Side-chain substitutions in a minibinder against an SCP domain-containing protein

The target is an SCP domain-containing protein from leotiomyceta.

Target sequence: MSDLNPHQASALQMHNDARRAISAQTGHSRPDLAWDRGLEASAQRWADHLAQIEGFDHSGTPDVGENLYVIFPANIATVMAATQGWLDEAQYYHGQPVDGDFAQYGHYTQIIWPATTLVGIGAANTANGDRRIYVAQYSAAGNVAGASAY

Starting binder sequence: MKKELDRNFKEIERFENYSVALSRENGLYVVKLASKSGRGMLVKSEDFDIIYKVFLELKEKVAKLQ

Predicted complex (target, then binder):
């Protein structure tokens, strides 16, 4: 495991606590995620892009899962808050196949996706500091239509 | 007139391949954009005027994609 700064380590631990919890709840074991510097670099490039254009678009990166979080103002942002925002969607997910109500739970189901093994997170502020953007990328990509994340 | 959300307010607009939702969660105003292709976005602010502008902007953006 490469050295993570405390914020990266906390976000990774939050991901893995949720994965361990759902593994125990469902009886379907899934591995802890490992931090991937390639995914981090890719996510960082997209966060920088969104900060530059003040945009709200996904990267379109092939074969990668992706969670986005934007918060105004930038000075109240933490990667732990972004991660918790994604994890709070657990309240809307109960093991159903990923489909039409995906909007309510898709960040959570990506985090817990059994086949996903890697995560990297990048972050950027806009030049004027009005917002901070977090991009998380995951491999293998989760949220396969018709499958359950449990 | 500004629209203030109460604690349990949600406003969701659904399009063919997207939804855009406005709500209040944990003291913040929240906009959630999601697509049926599996990608989503959370946008948050303490400032209602900012988040409402984002909500309208995302609805317009999604409407153009239909």
């Amino acid at each position: 495991m490469s050295d993570l700064n405390p914020h990266q380590a906390s976000a990774l631990q939050m991901h893995n606590d949720a994965r361990r919890a759902i593994s125990a709840q469902t009886g379907h074991s899934r591995p802890d995620l490992a931090w991937d510097r390639g995914l981090e670099a890719s996510a960082q490039r997209w966060a920088d892009h969104l900060a530059q254009i003040e945009g709200f678009d996904h990267s379109g990166t092939p074969d990668v899962g992706e969670n986005l979080y934007v918060i105004f103002p930038a000075n109240i942002a933490t990667v732990m808050a972004a991660t918790q925002g994604w994890l709070d969607e657990a309240q809307y997910y109960h093991g159903q196949p990923v489909d039409g109500d995906f909007a309510q739970y898709g960040h959570y189901t990506q985090i817990i996706w059994p086949a996903t093994t890697l995560v990297g997170i990048g972050a950027a502020n806009t030049a004027n500091g009005d917002r901070r953007i977090y991009v998380a990328q995951y491999s293998a990509a989760g949220n396969v239509a018709g499958a359950s994340a449990y | 007139m500004k629209k203030e959300l109460d604690r349990n307010f949600k406003e969701i607009e659904r399009f063919e391949n997207y939804s855009v939702a406005l709500s209040r969660e944990n003291g913040l105003y929240v906009v959630k954009l999601a697509s049926k292709s599996g990608r989503g976005m959370l946008v948050k602010s303490e400032d209602f005027d900012i988040i409402y502008k984002v909500f309208l902007e995302l609805k317009e953006k999604v409407a153009k994609l239909q």

All structures and outcomes here are computed rather than measured, so each statement about binding is a prediction drawn from a modelled interface.

Variant Lys44Leu has higher predicted affinity than the starting design and is carried forward. Position 44 lies on the binder's fourth strand, where either residue forms backbone hydrogen bonds with target Val70 and Phe72 and rests its side chain against target Tyr69 and Ile71. Binder Asn26 also gains a hydrogen bond to target Asp88. Because the local contacts are unchanged, the benefit may come from removing a charge from a largely nonpolar patch.

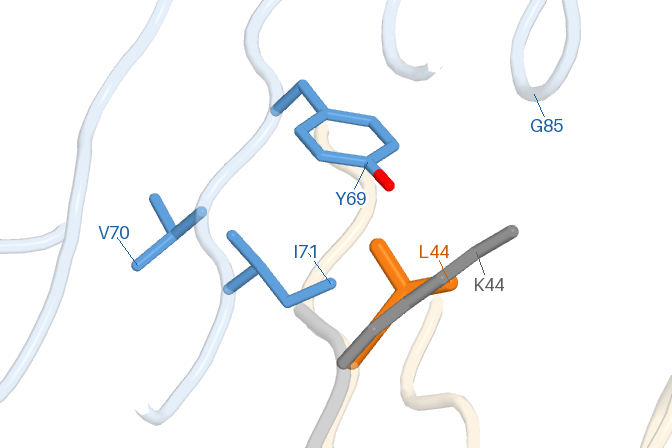
Lys44Leu, with the old side chain in gray, the new one in orange, and target Tyr69, Val70, Ile71 and Gly85 in blue. In every panel, a dashed line is a polar contact in that particular model; the description keeps to bonds found in a majority of the models.

For Ser35Ile/Leu44Trp/Val54Met, predicted binding deteriorates sharply relative to the best design so far, and the binder cannot be placed reliably. Beforehand, Ser35 on the binder's third strand grazes target Phe102, Leu44 meets target Tyr69 and Ile71, and Val54 on the binder's helix meets target Phe56 and Phe72. Every replacement is larger, which suggests crowding, though none can be singled out.

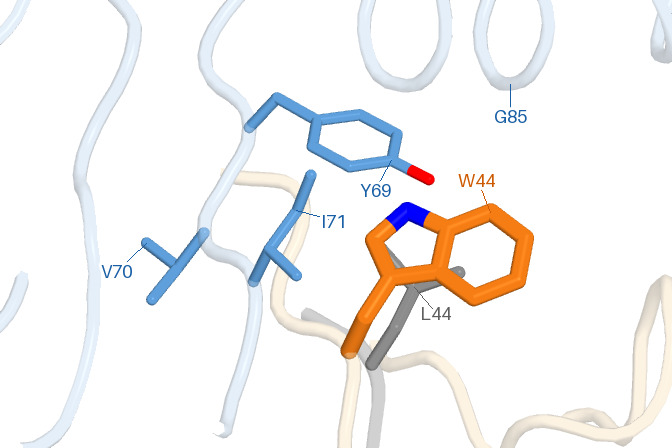
Leu44Trp beside target Tyr69, Val70, Ile71 and Gly85.

Ser35Ala/Ser45Asp is predicted to be a much worse binder than the best design so far, again without a dependable pose. Binder Ser35 makes only marginal contact, whereas Ser45, on the fourth strand, lies against target Phe72 and hydrogen bonds to its backbone. Aspartate would replace that hydroxyl with a charge beside an aromatic ring, a plausible but unisolated cause.

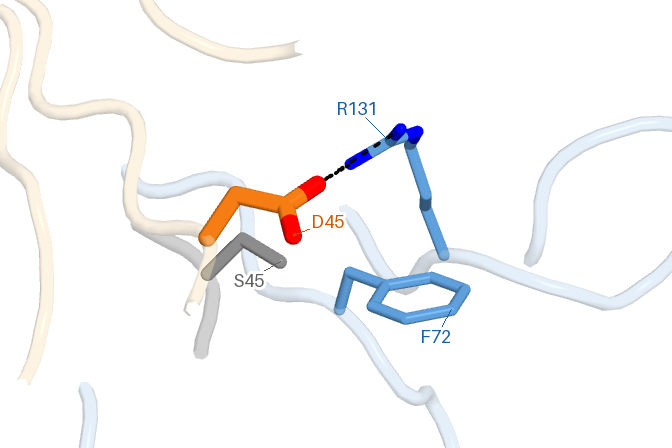
Ser45Asp with target Phe72 and Arg131.

Against the best design so far, Ala34Val/Arg39Ser/Gly40Met likely loses heavily on predicted binding, and its placement is uncertain. Before the change, binder Ala34 touches target Phe102 and Ala103. On the fourth strand, Arg39 lies along target His58 and Glu66 and hydrogen bonds to the target backbone at Thr61 and Val64, while the Gly40 backbone bonds to target His58 and His107. Serine lacks arginine's reach, and the other substitutions add bulk where the chains approach closely, so any of them could contribute.

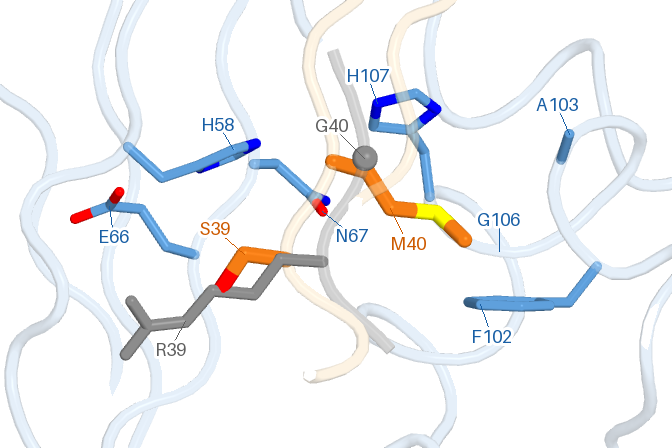
Gly40Met and Arg39Ser among target residues including His58, Glu66, Phe102 and His107.

Variant Arg39Lys/Leu44Ala has predicted affinity similar to that of the best design so far and is not adopted. Lys39 keeps the contacts with target His58, Glu66 and Thr61 but drops the bond to Val64. Ala44 keeps its backbone pairing and touches target Ile71 but no longer reaches Tyr69. New hydrogen bonds from binder Lys10 to target Tyr92 and Gln104 may offset these losses. In this combination, a small nonpolar residue at position 44 appears sufficient.

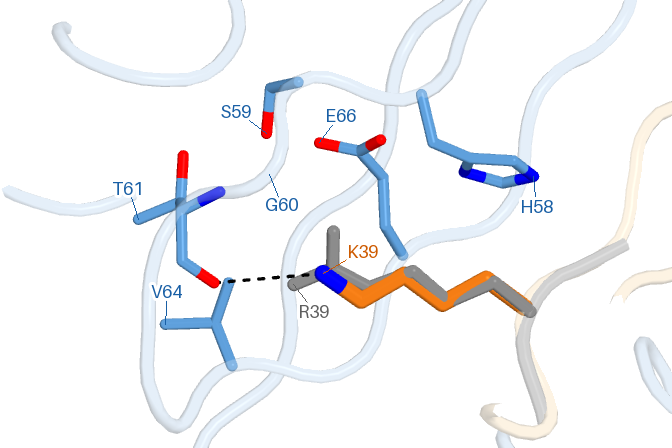
Arg39Lys near target His58, Thr61, Val64 and Glu66.

With Val43Ile, predicted binding remains about level with the best design so far, and valine stays. Both side chains extend from the fourth strand to target Phe56, Val70 and Phe72. This hydrophobic cluster seems to accept the extra carbon without rewarding it.

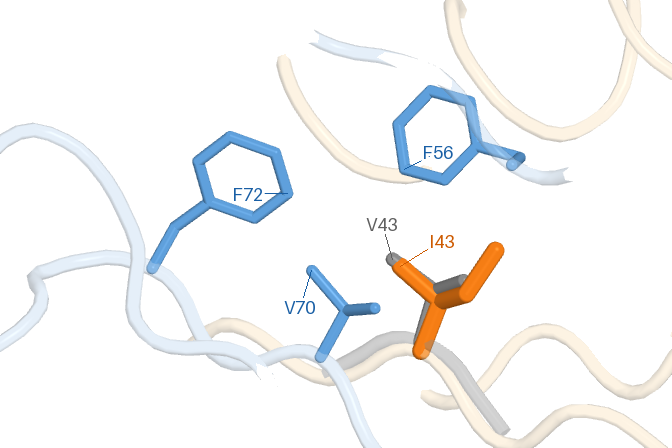
Val43Ile against target Phe56, Val70 and Phe72.

Lys36Val/Leu44Ile is expected to be a worse binder than the best design so far. Binder loop position 36 only brushes target Phe102 with either residue, Ile44 retains all of leucine's partners, and binder Lys32 gains packing against target Glu89. The contacts do not explain the decline.

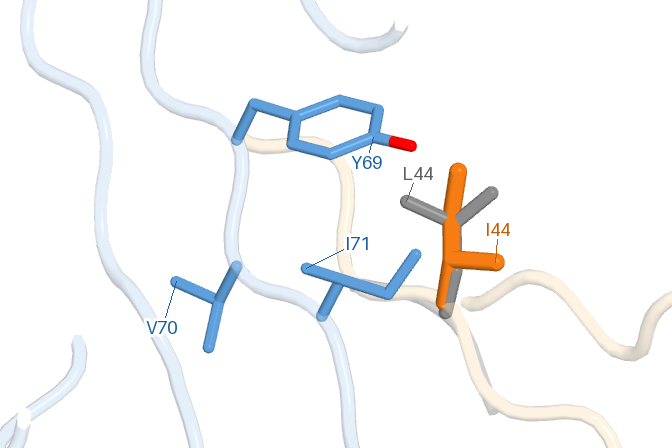
Leu44Ile with target Tyr69, Val70 and Ile71.

Against the best design so far, Ile12Glu/Val43Met is predicted to lose by a wide margin. Position 12, on the binder's first strand, has no persistent target contact before or after. The pose shifts, and residue 43 leaves target Phe56, Val70 and Phe72 for Val98, Phe102 and Ala145. Binder Asn26 loses its bond to target Asp88, Lys32 its salt bridge to target Glu89, and Leu42 its contact with target Gly85. The longer methionine may fit the original cluster poorly, or glutamate may disturb the binder's own fold.

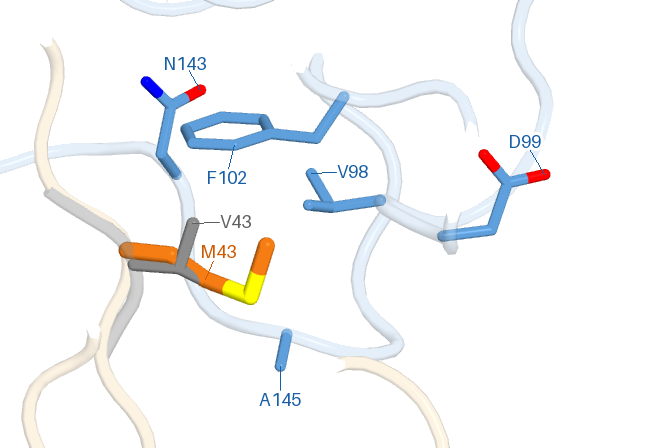
Val43Met near target Val98, Phe102 and Ala145, with the old binder laid onto the new pose.

Variant Lys32Glu/Leu44Asn has far lower predicted affinity than the best design so far and docks differently. Residue 32, on the binder's third strand, trades its salt bridge with target Glu89 for contact with target His58. Asn44 abandons the target strand around Val70, hydrogen bonding instead to the target backbone at Gly142, Asn143 and Ala145 and touching Val144. Repulsion from Glu89 and a polar amide on a nonpolar patch could each disfavor the original arrangement.

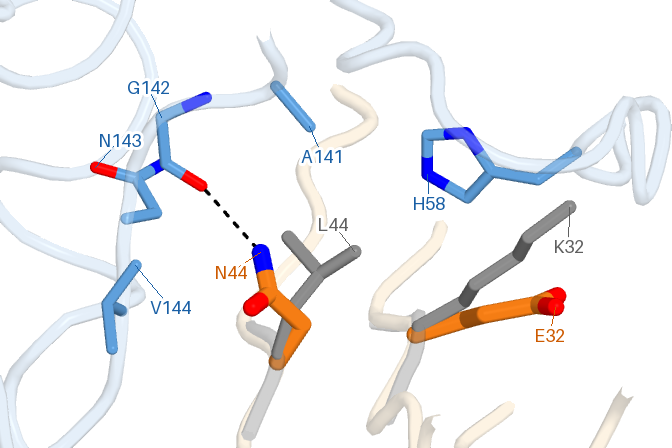
Leu44Asn and Lys32Glu near target His58, Gly142, Asn143 and Val144, with the old binder superimposed on the new pose.

For Leu42Phe, modelled binding deteriorates relative to the best design so far. This fourth-strand residue keeps its backbone pairing with target Leu68 and Val70 and its packing against Tyr69, Gly85 and His107. The ring also reaches target Glu89, and binder Gly40 gains a backbone bond to target Leu68. The added contacts bring no net benefit, perhaps because a rigid ring fits awkwardly against the target helix bearing Gly85 and Glu89.

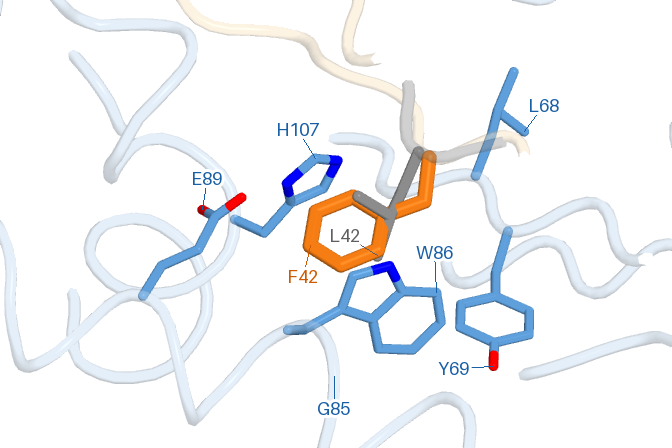
Leu42Phe among target Leu68, Tyr69, Gly85, Trp86, Glu89 and His107.

Leu44Phe is predicted to be a far worse binder than the best design so far. Phenylalanine keeps the backbone bonds and still meets target Tyr69 and Ile71, so the contacts offer no explanation. Together with the tryptophan and alanine variants, this isolated substitution suggests that position 44 has little tolerance for aromatic bulk.

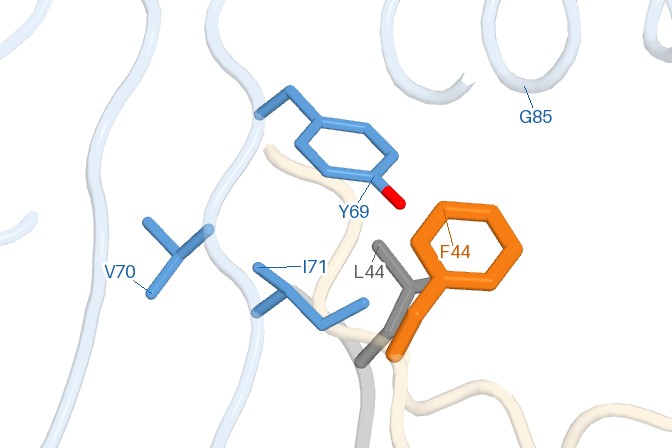
Leu44Phe beside target Tyr69, Val70, Ile71 and Gly85.

Against the best design so far, Lys32Arg/Met41Thr likely wins on predicted binding, and both substitutions are carried forward. Arg32 preserves the salt bridge with target Glu89. On the fourth strand, Met41 lies against target Phe56 and Leu68 and bonds through its backbone to target His107, whereas Thr41 keeps the Leu68 contact and hydrogen bonds to the Phe56 backbone. Binder Leu42 loses contact with target Gly85. Either threonine's new bond or arginine's broader charged group could account for the gain.

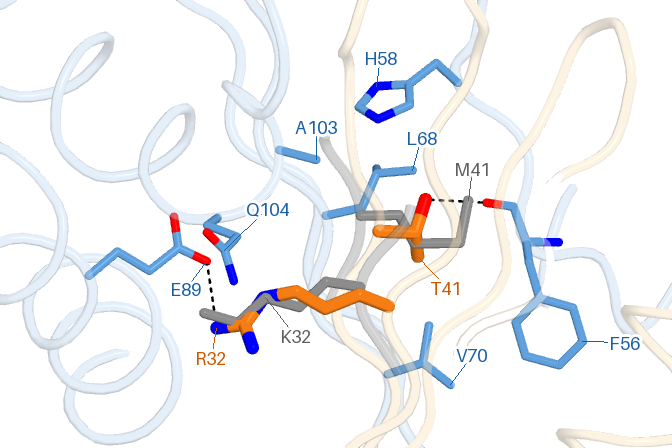
Met41Thr and Lys32Arg with target residues including Phe56, Leu68 and Glu89.

Variant Glu25Lys/Thr41Tyr/Leu58Glu has much lower computed affinity than the best design so far. Residue 25, on the binder's second strand, moves from skimming target Tyr92 to resting against target Asp88. Tyr41 touches target Phe56 and Leu68 but lacks threonine's hydrogen bond, and helix residue 58 nearly loses contact with Phe56. The missing bond and a charge replacing leucine beside that ring are plausible costs, though their effects cannot be separated.

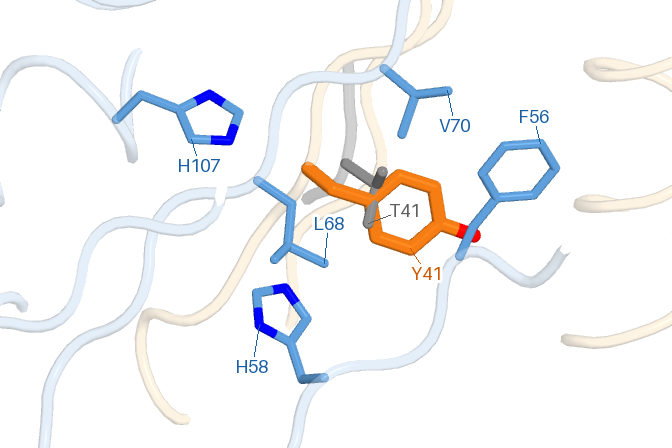
Thr41Tyr with target Phe56, His58, Leu68, Val70 and His107.

For Leu28Phe/Val43Ile/Val54Ile, predicted binding improves relative to the best design so far, and all three substitutions are kept. Leu28, on the binder's third strand, has no lasting target contact, but Phe28 reaches target Ile71. Ile43 and Ile54 retain the valines' partners, both meeting target Phe56 and Phe72. Binder Leu42 regains target Gly85 and loses His107. Since Val43Ile alone is neutral in an earlier background, the gain may arise from the new aromatic contact, from Ile54, or from fuller packing by the set.

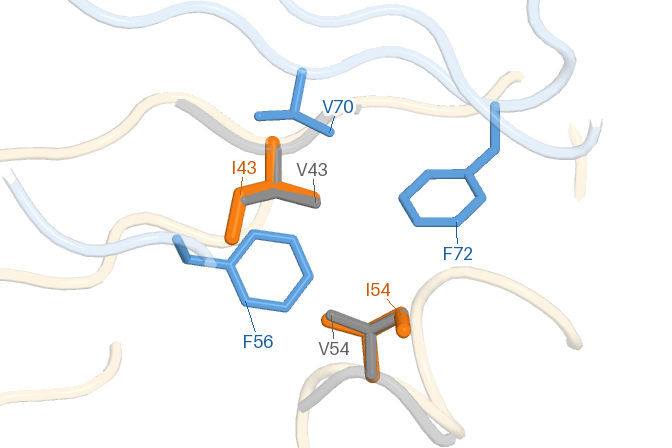
Val43Ile and Val54Ile against target Phe56, Val70 and Phe72.

Leu42Gln/Ile43Thr is expected to be a much worse binder than the best design so far, and no reliable complex emerges. Binder Leu42 had packed against target Tyr69 and Gly85, and Ile43 against target Phe56, Val70 and Phe72. Making both polar probably removes hydrophobic support for the strand pairing, even though the backbone could in principle form the same bonds.

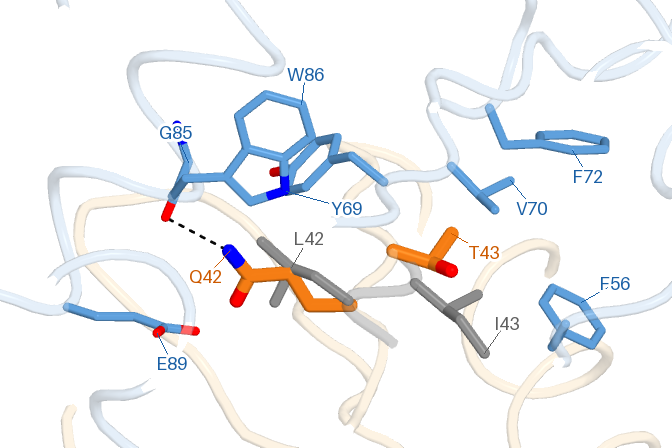
Leu42Gln and Ile43Thr among target residues including Phe56, Tyr69, Val70, Phe72 and Gly85.

Against the best design so far, Ser19Asp likely ties on predicted binding and is not retained. Neither residue at this position on the binder's second strand makes sustained target contact, which may be why the added charge matters little.

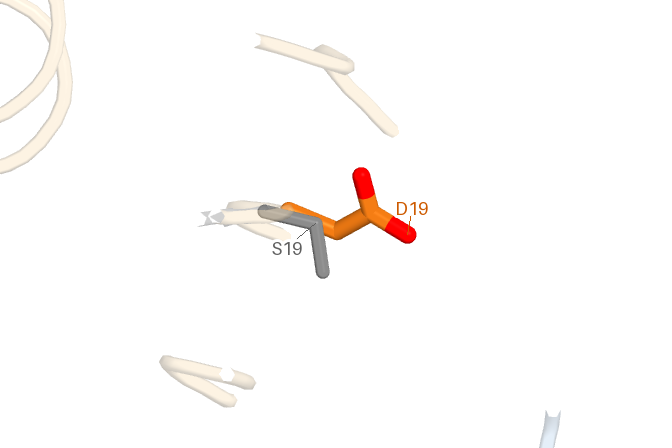
Ser19Asp, with no target residue near enough to be drawn.

The best design overall is Leu28Phe/Lys32Arg/Met41Thr/Val43Ile/Lys44Leu/Val54Ile. It is predicted to bind far better than the starting design, and its interface is modelled with confidence.

Final binder sequence: MKKELDRNFKEIERFENYSVALSRENGFYVVRLASKSGRGTLILSEDFDIIYKIFLELKEKVAKLQ

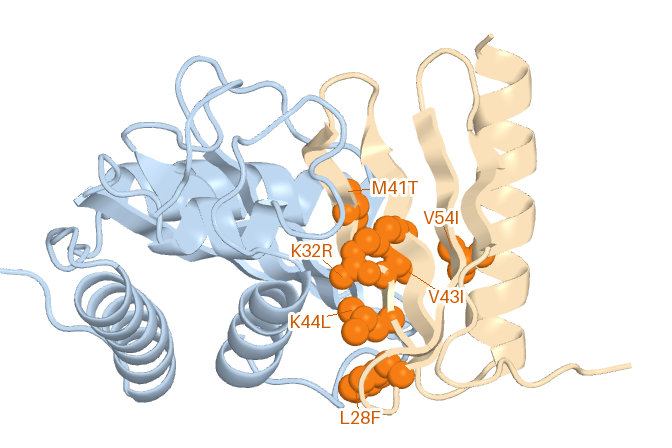
The whole final complex, with the target in pale blue, the binder in pale orange, and side chains that differ from the start as orange spheres.

The predictions favor a binder strand that pairs, through positions 42 and 44, with the backbone of target Leu68, Val70 and Phe72, supported by moderately sized aliphatic side chains. Leucine suits position 42, valine or isoleucine suits 43, and leucine suits 44, where alanine is tolerated in one combination. Around this strand, the favored design covers target Phe56 and Phe72 with the helix residues Ile50, Ile54 and Leu58, and reaches target Ile71 with Phe28.

Among polar features, the predictions favor a positive residue at binder position 32 facing target Glu89, and arginine or lysine at 39 beside target His58. The best design also keeps glycine at 40, hydroxyl residues at 41 and 45 that bond to the target backbone, and links from Arg14 to target Asp101 and from Asn26 to target Asp88. Phenylalanine at 42 or 44 is disfavored on direct evidence. Combined substitutions argue, less conclusively, against polar residues at 42 to 44, methionine at 43, acidic residues at 32, 45 or 58, and added bulk at 34 and 40.